Our target was the protein from chromosome 7 open reading frame 50, from Boreoeutheria, or possibly one domain of it: DVDTELSPEEKRVLERKLKKERKKAERQRLRESGITAQNPPARHSGAELALAYLCGWAQKHKDWRFQKTRQTWLLLHMYNSDKVPNEHFPTLLAYLEGLQGRARELTVQKAEALMQELDEVGARDPDPLLLEKAQRARQVLQLLS

We started with this 78-residue minibinder: GDEEEEAEIAALSPEERALYEEIYEFEEEENMSPEERRARLIAELFRIYRLLLRSAGGDRVARAAYFEWLLAKLARAQ

A model of the two together, with the target as the first chain:
């Protein structure tokens, strides 16, 4: 019996893990059925929300709090200057310095992959967009590695 | 709280959600020794250094800066 072999603290940890796994499974089932593909229209775009999150962090707003979804958006789109404009990129670099764990690892890996893509193209016919992304990736690698 | 976070996750695009899951729902192998972790870090630093050197081409100032960057990172990894 699980209850007879677990301390109260261990039982709480197990229950939290089971709750997380149930939520993950439910999200997966809803995605497979297509139900969550029709989210209500957001008042602000993901870009607006993520950039406001970044600026609030930089200005040290009292109400600022860490948000996994905003960090995820920034990490995914940081190489697209239409989504994260050049004027915001230095602020994003400062934010990235505090990354830890898996988020930091994946950010380094993505930057490395972009630099490798540039290297594989070589001098034959470099894509200007790839060159711009690689410039951002170089700064990320120097900062985080 | 939990309901607000679930709504934010539900609003993510498929690409954003995939990355979210890779960051926050990833489970790392717990058997990796500290020596293995250090060796992987060092190997990654040299991979990155080689990429930085190739991006610098013949720019001697950049190449010297990348070498100093590598030395600083290797010292921290010890």
């Amino acid at each position: 019996d699980v209850d007879t072999e677990l301390s109260p603290e261990e039982k709480r940890v197990l229950e939290r893990k089971l709750k997380k796994e149930r939520k993950k499974a439910e999200r997966q089932r809803l995605r497979e059925s297509g139900i969550t593909a029709q989210n209500p229209p957001a008042r602000h775009s993901g870009a607006e929300l993520a950039l406001a999150y970044l600026c609030g962090w930089a200005q040290k707003h009292k109400d600022w709090r860490f948000q996994k979804t905003r960090q995820t958006w920034l990490l995914l789109h940081m190489y697209n200057s239409d989504k994260v404009p050049n004027e915001h990129f230095p602020t994003l670099l400062a934010y990235l310095e505090g990354l830890q764990g898996r988020a930091r690892e994946l950010t380094v890996q993505k930057a490395e992959a972009l630099m490798q893509e540039l290297d594989e193209v070589g001098a034959r016919d470099p894509d200007p967009l790839l060159l711009e992304k690689a410039q951002r990736a170089r700064q990320v690698l120097q900062l985080l590695s | 709280g939990d309901e607000e976070e679930e709504a934010e996750i539900a609003a993510l695009s498929p690409e954003e959600r995939a990355l979210y899951e890779e960051i926050y729902e990833f489970e790392e192998e717990e058997n990796m020794s500290p020596e293995e972790r250090r060796a992987r870090l060092i190997a990654e630093l040299f991979r990155i250094y080689r990429l930085l050197l190739r991006s610098a081409g013949g720019d001697r100032v950049a190449r010297a800066a990348y070498f100093e960057w590598l030395l600083a990172k290797l010292a921290r990894a010890q």

Nothing was measured in a lab; every structure and every effect was a computed prediction.

Let's see how it sat. The binder's first two helices lay along target residues 66 to 77 and reached target Arg27 and Arg102. Its third helix met the target around Glu112, Met115 and Leu141, and its fourth met the end of the target chain. A script chose swaps in the binder, always building on the best design so far, the current lead.

## Candidate 1

The Glu4Asp + Ala11Val variant showed far poorer predicted binding than the starting design. Binder Glu4 had only grazed target Arg65, as had Ala11 at target Asn39, and neither replacement held a contact. Farther off, binder Leu51 left target Met115 and binder Leu52 left target Arg138. The local changes hardly explained so large a drop.

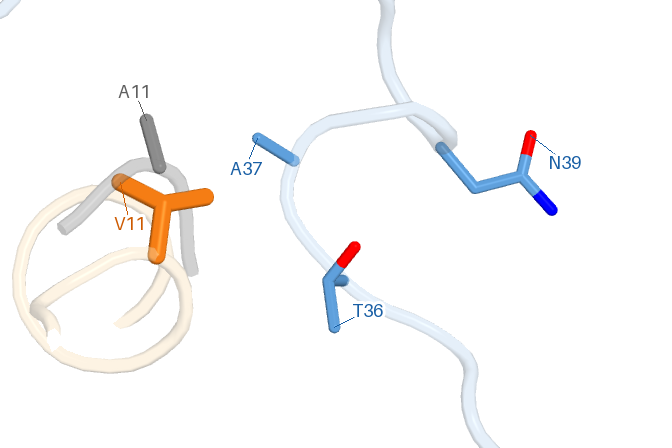
Ala11Val near target Thr36, Ala37 and Asn39, with the old side chain gray, the new one orange and target residues blue. The close-ups each come from a single predicted structure, whose polar contacts are dashed; a bond that most other predictions lack is treated as absent in the text.

## Candidate 2

For Glu6Ala + Glu25Val, the computed effect on binding was strongly unfavorable. Both glutamates had formed salt bridges with target Arg27, and the variant could not be placed reliably. Perhaps that arginine needed a negative partner, which neither alanine nor valine could supply.

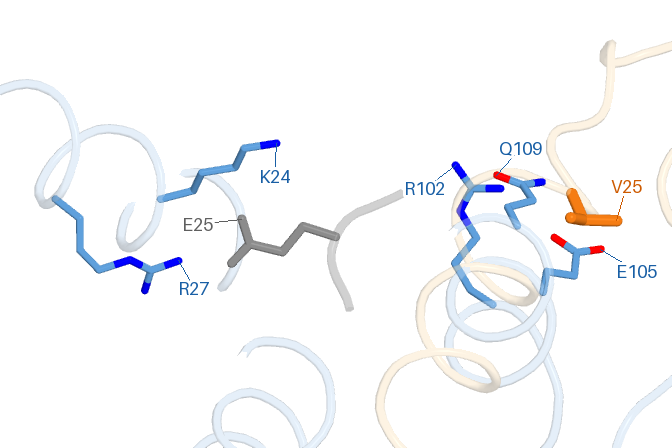
Glu25Val, laid onto the earlier pose, with target Lys24, Arg27 and Arg102.

## Candidate 3

The prediction for Glu21Gln + Arg54Tyr was unfavorable. The neutral replacements gave up salt bridges from binder Glu21 to target Arg31 and from binder Arg54 to target Asp119. The binder shifted, leaving its new tyrosine against target Ala25, so those charge pairs may have helped hold it in register.

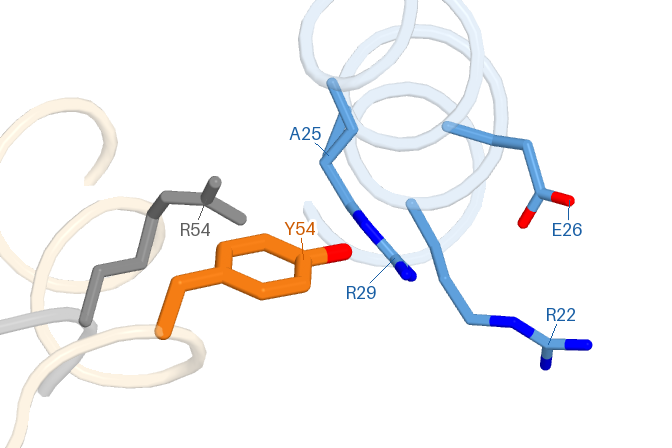
Arg54Tyr, with the old binder laid onto the new pose, near target Arg22, Ala25, Glu26 and Arg29.

## Candidate 4

The binder with Glu8Gln was expected to bind less avidly than the current lead. Glutamine kept the hydrogen bond and packing with target Thr69 and added a hydrogen bond to target Gln67, but lost the salt bridge to target Arg70. Binder Leu51 also left target Gln116. In this setting, the new bond apparently did not cover the losses.

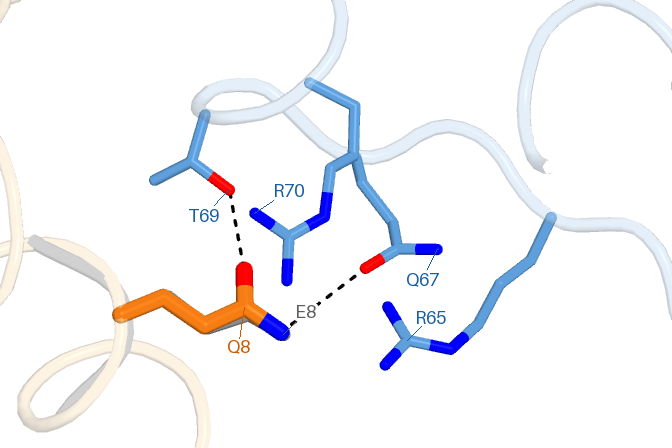
Glu8Gln with target Arg65, Gln67, Thr69 and Arg70.

## Candidate 5

The Ala11Leu + Leu52Ile variant showed much poorer modelled binding. Binder position 11 lost its faint touch on target Asn39, position 52 stopped resting against target Arg138, and the pose moved. Isoleucine branches nearer the backbone than leucine and may have fitted badly, though enlarging Ala11 had also accompanied a large drop before.

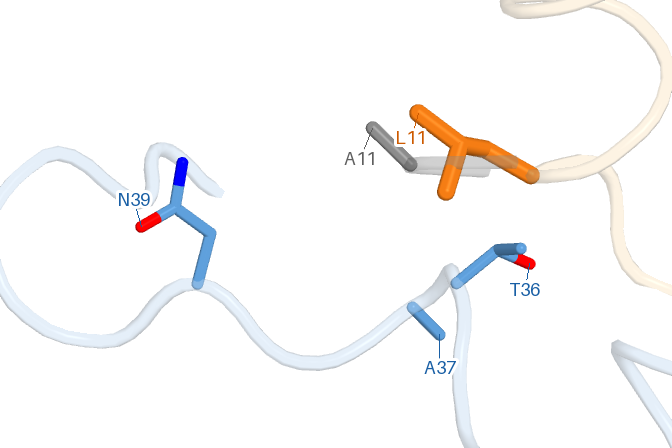
Ala11Leu near target Thr36, Ala37 and Asn39.

## Candidate 6

For Ala10Lys, the predicted effect was unfavorable, so the starting design remained the current lead. The alanine had brushed target Thr36, and the lysine brushed target Asn39 instead, which explained little. Any cost may have been indirect, since binder Arg17 lost its packing against target Arg31, as did binder Leu51 against target Gln116.

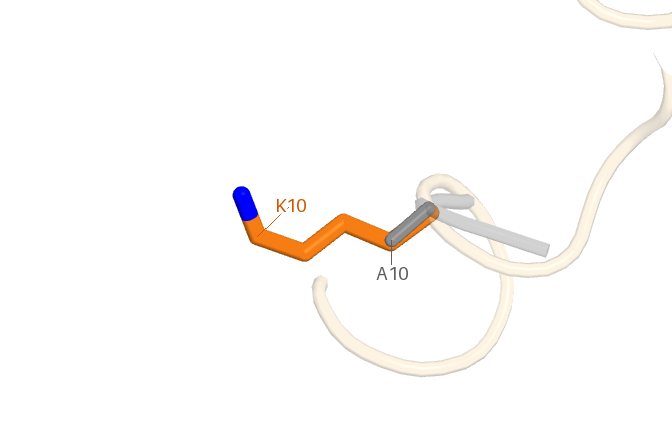
Ala10Lys, with the old binder laid onto the new pose and no target residue close enough to draw.

## Candidate 7

The prediction for Glu44Arg came out favorable. The glutamate had sat close to target Glu112, negative beside negative. Arginine instead formed a salt bridge with target Glu105 and lay against target Val108, while binder Glu28 no longer crowded that same Glu105. Turning repulsion into attraction at this acidic patch probably explained the gain, and this became the current lead.

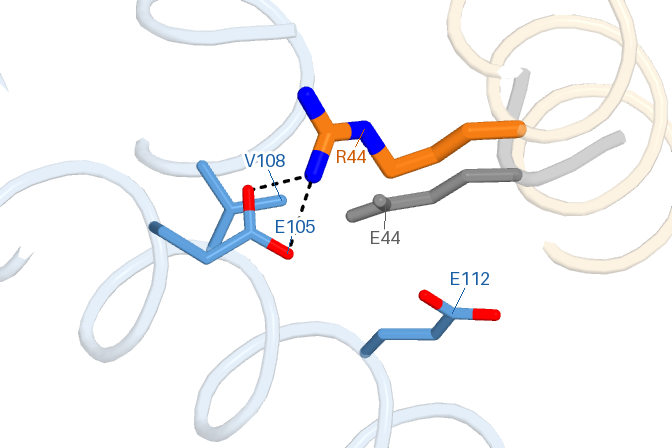
Glu44Arg with target Glu105, Val108 and Glu112.

## Candidate 8

With Glu27Pro + Arg37Met, the binder was expected to bind more avidly than the current lead, and both swaps were kept. Neither new residue held a contact, and binder Glu27's salt bridge to target Lys20 disappeared. Elsewhere, binder Arg40 paired with target Glu105, while binder Phe26 left target Arg102. Proline may have stiffened the loop, but we could not credit either swap alone.

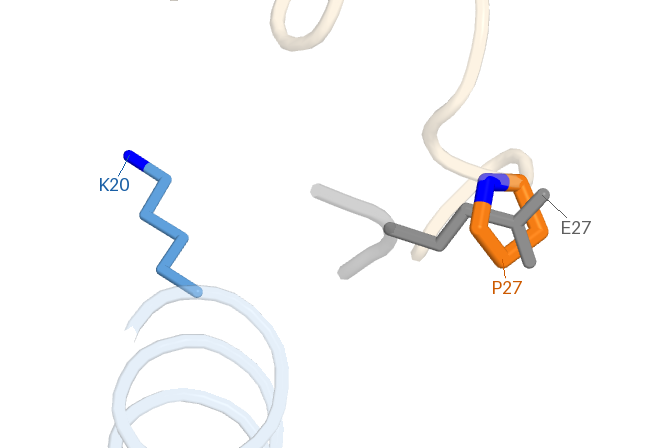
Glu27Pro near target Lys20.

## Candidate 9

The Leu52Val + Lys73Phe variant showed far poorer computed binding, with no dependable docking arrangement. Binder Leu52 had leaned on target Arg138, while binder Lys73 had hydrogen-bonded to the backbone of target Leu143 and touched target Ser145. Valine has less reach, and a phenylalanine side chain cannot donate that bond, so either could have mattered.

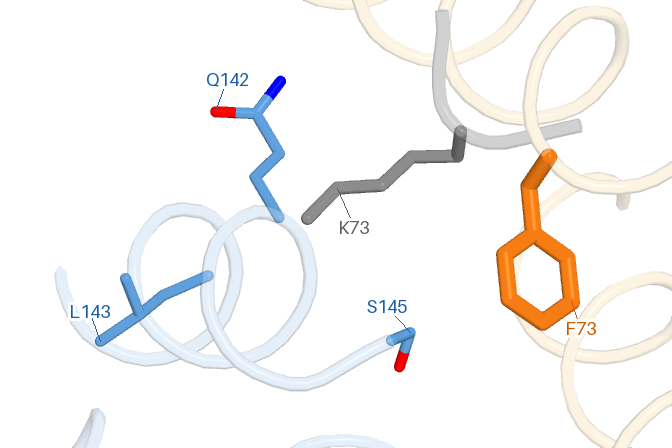
Lys73Phe with target Gln142, Leu143 and Ser145.

## Candidate 10

For Arg17Lys + Glu29Pro, the predicted effect was about neutral, and the current lead stood. Neither position had a lasting target contact in that lead, and neither gained one, so there was presumably little to lose.

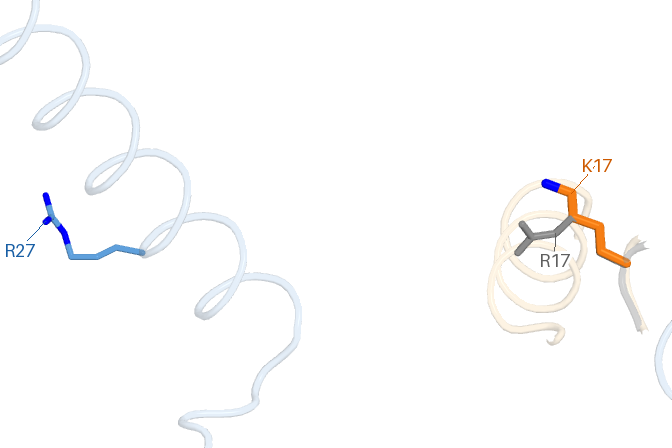
Arg17Lys near target Arg27.

## Candidate 11

The prediction for Glu15Asp + Lys73Arg was essentially no change, and the pair was set aside. Either acid at binder position 15 only skimmed target Leu76. The new arginine hydrogen-bonded to the target backbone at Gln142 and Ser145 in place of Leu143, so one long donor seemed able to stand in for another.

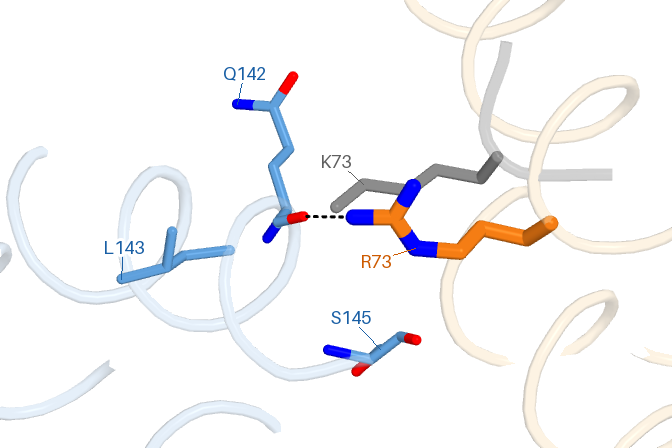
Lys73Arg with target Gln142, Leu143 and Ser145.

## Candidate 12

The binder with Glu8Gln + Ile48Val was expected to bind more avidly, and it became the current lead. Glutamine again traded the salt bridge with target Arg70 for a hydrogen bond to target Gln67. Valine kept isoleucine's contact with target Leu141, and binder Phe26 returned to target Arg102.

Remember that Glu8Gln alone had hurt the starting design. The smaller valine may have seated better, or the intervening swaps may have changed glutamine's worth; the contacts did not settle it.

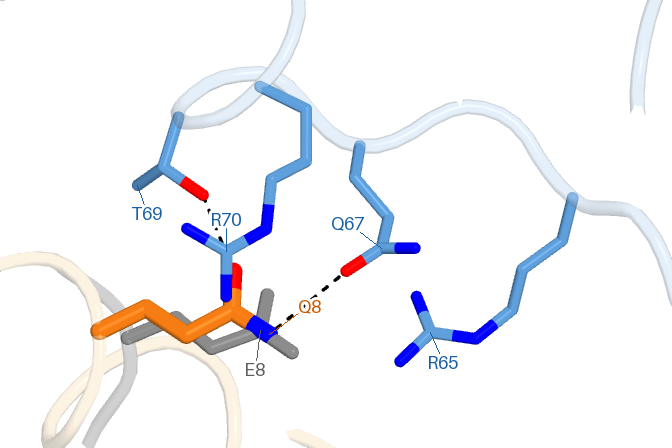
Glu8Gln among target Arg65, Gln67, Thr69 and Arg70.

## Candidate 13

The Phe26Ile variant showed roughly unchanged predicted binding and was not kept. The ring had rested on target Arg102, whereas isoleucine found no stable partner. That suggested this loop contact contributed little.

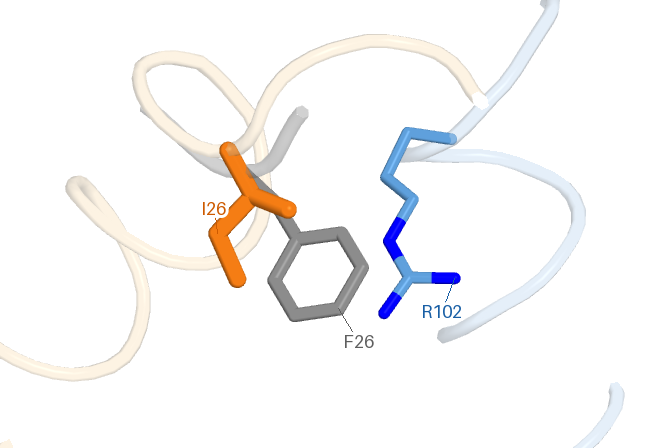
Phe26Ile beside target Arg102.

## Candidate 14

For Gly1Asn + Arg40Lys, the computed effect was about neutral, leaving the current lead in place. Neither position engaged the target steadily before or after. Binder Arg40's earlier salt bridge was already absent, so lysine had no such contact to preserve.

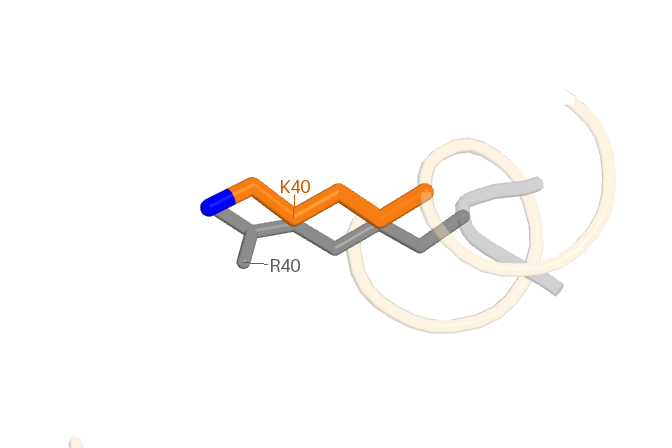
Arg40Lys, with no target residue close enough to draw.

## Candidate 15

The prediction for Glu6Ala + Glu28Lys was little or no effect, and neither swap was retained. Alanine lost the salt bridge to target Arg27, and binder position 28 had no regular partner either way. Unlike in candidate 2, binder Glu25 remained, so one acid near that arginine may have sufficed, although the designs differed elsewhere too.

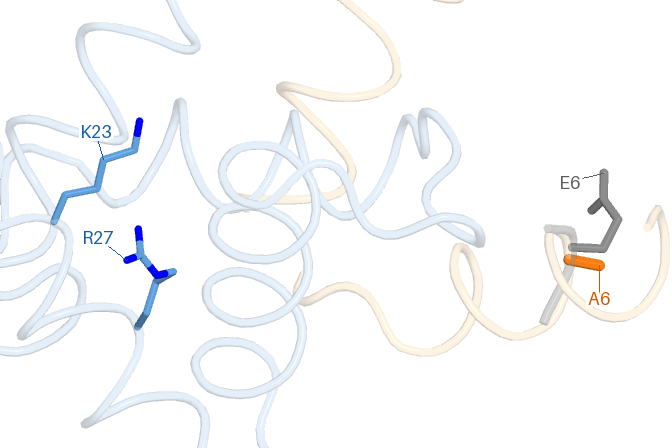
Glu6Ala near target Lys23 and Arg27.

## Candidate 16

With Gln8Thr + Leu19Asn, the binder was expected to bind less avidly than the current lead. Threonine still touched target Thr69 but lost the hydrogen bonds to it and to target Gln67. Binder Leu19 had nestled against target Thr72, Leu75 and Leu76; asparagine let go of Leu75 and hydrogen-bonded to target Lys110. Shorter reach at position 8, or a polar group on a greasy patch, could have been responsible.

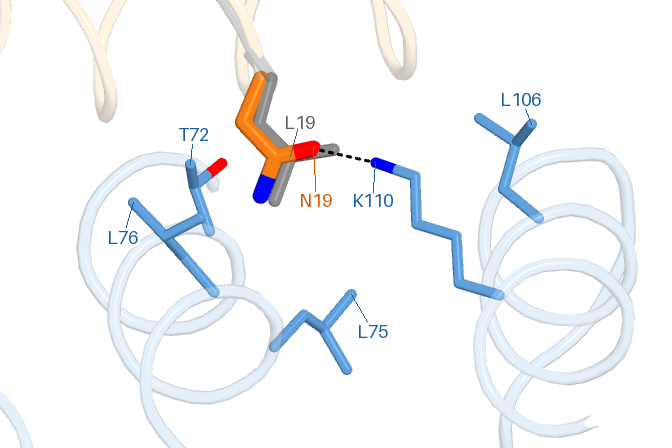
Leu19Asn with target Thr72, Leu75, Leu76, Leu106 and Lys110.

## Candidate 17

The Glu15Arg + Lys73Arg variant showed about the same modelled binding, so the current lead stayed. Binder Arg15 settled against target Leu76, which glutamate had scarcely reached. Binder Arg73 lost lysine's packing with target Ser145 but hydrogen-bonded to the backbone of target Gln142 and Leu143, again suggesting that either donor would serve.

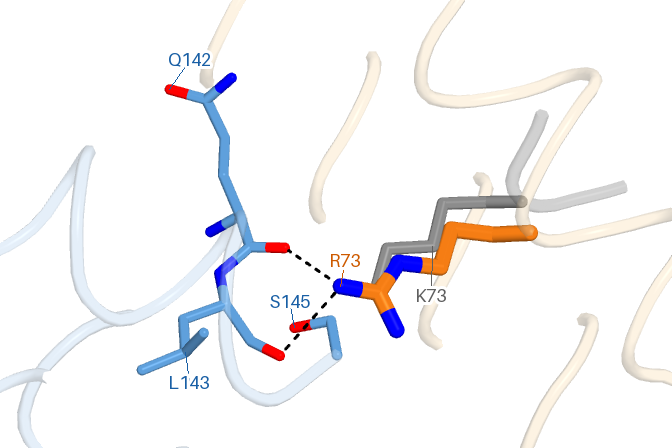
Lys73Arg beside target Gln142, Leu143 and Ser145.

## The design we ended with

The best design was candidate 12, carrying Glu8Gln + Glu27Pro + Arg37Met + Glu44Arg + Ile48Val: GDEEEEAQIAALSPEERALYEEIYEFPEEENMSPEEMRARLIARLFRVYRLLLRSAGGDRVARAAYFEWLLAKLARAQ

It was predicted to bind far better than the start, with a confidently modelled interface.

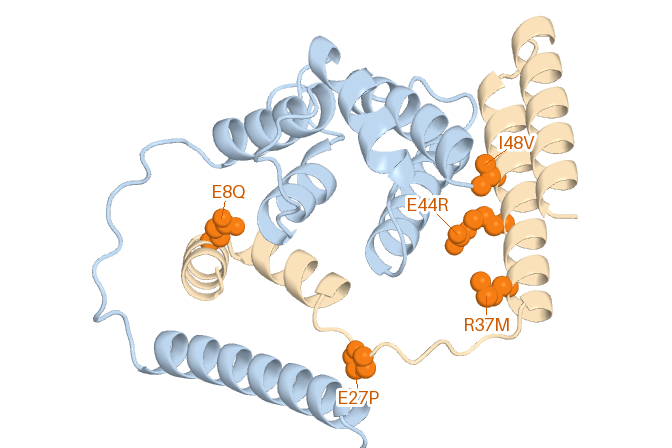
The final complex, with the target pale blue, the binder pale orange and side chains that differ from the start as orange spheres.

So what did this target want? Most clearly, the predictions favored arginine over glutamate at binder position 44, facing target Glu105 and Glu112. Binder Arg47 and Arg54 continued that positive face toward target Glu112 and Asp119. Binder Glu16, Tyr20, Tyr24 and Trp69 supplied packing or hydrogen bonds, but were never varied.

The remaining evidence came mostly from paired swaps, so it was less certain. In the binder, the predictions favored leucine at 19 for the patch around target Leu75, valine at 48 against target Leu141, and leucine at 52 against target Arg138. They also favored a long hydrogen-bonding side chain at 8, lysine or arginine at 73 for the target's terminal backbone, and Pro27 together with Met37.

They went against designs that removed both acids facing target Arg27, neutralized binder positions 21 and 54 together, enlarged binder Ala10 or Ala11, or replaced binder Leu52 with a side chain branched close to the backbone.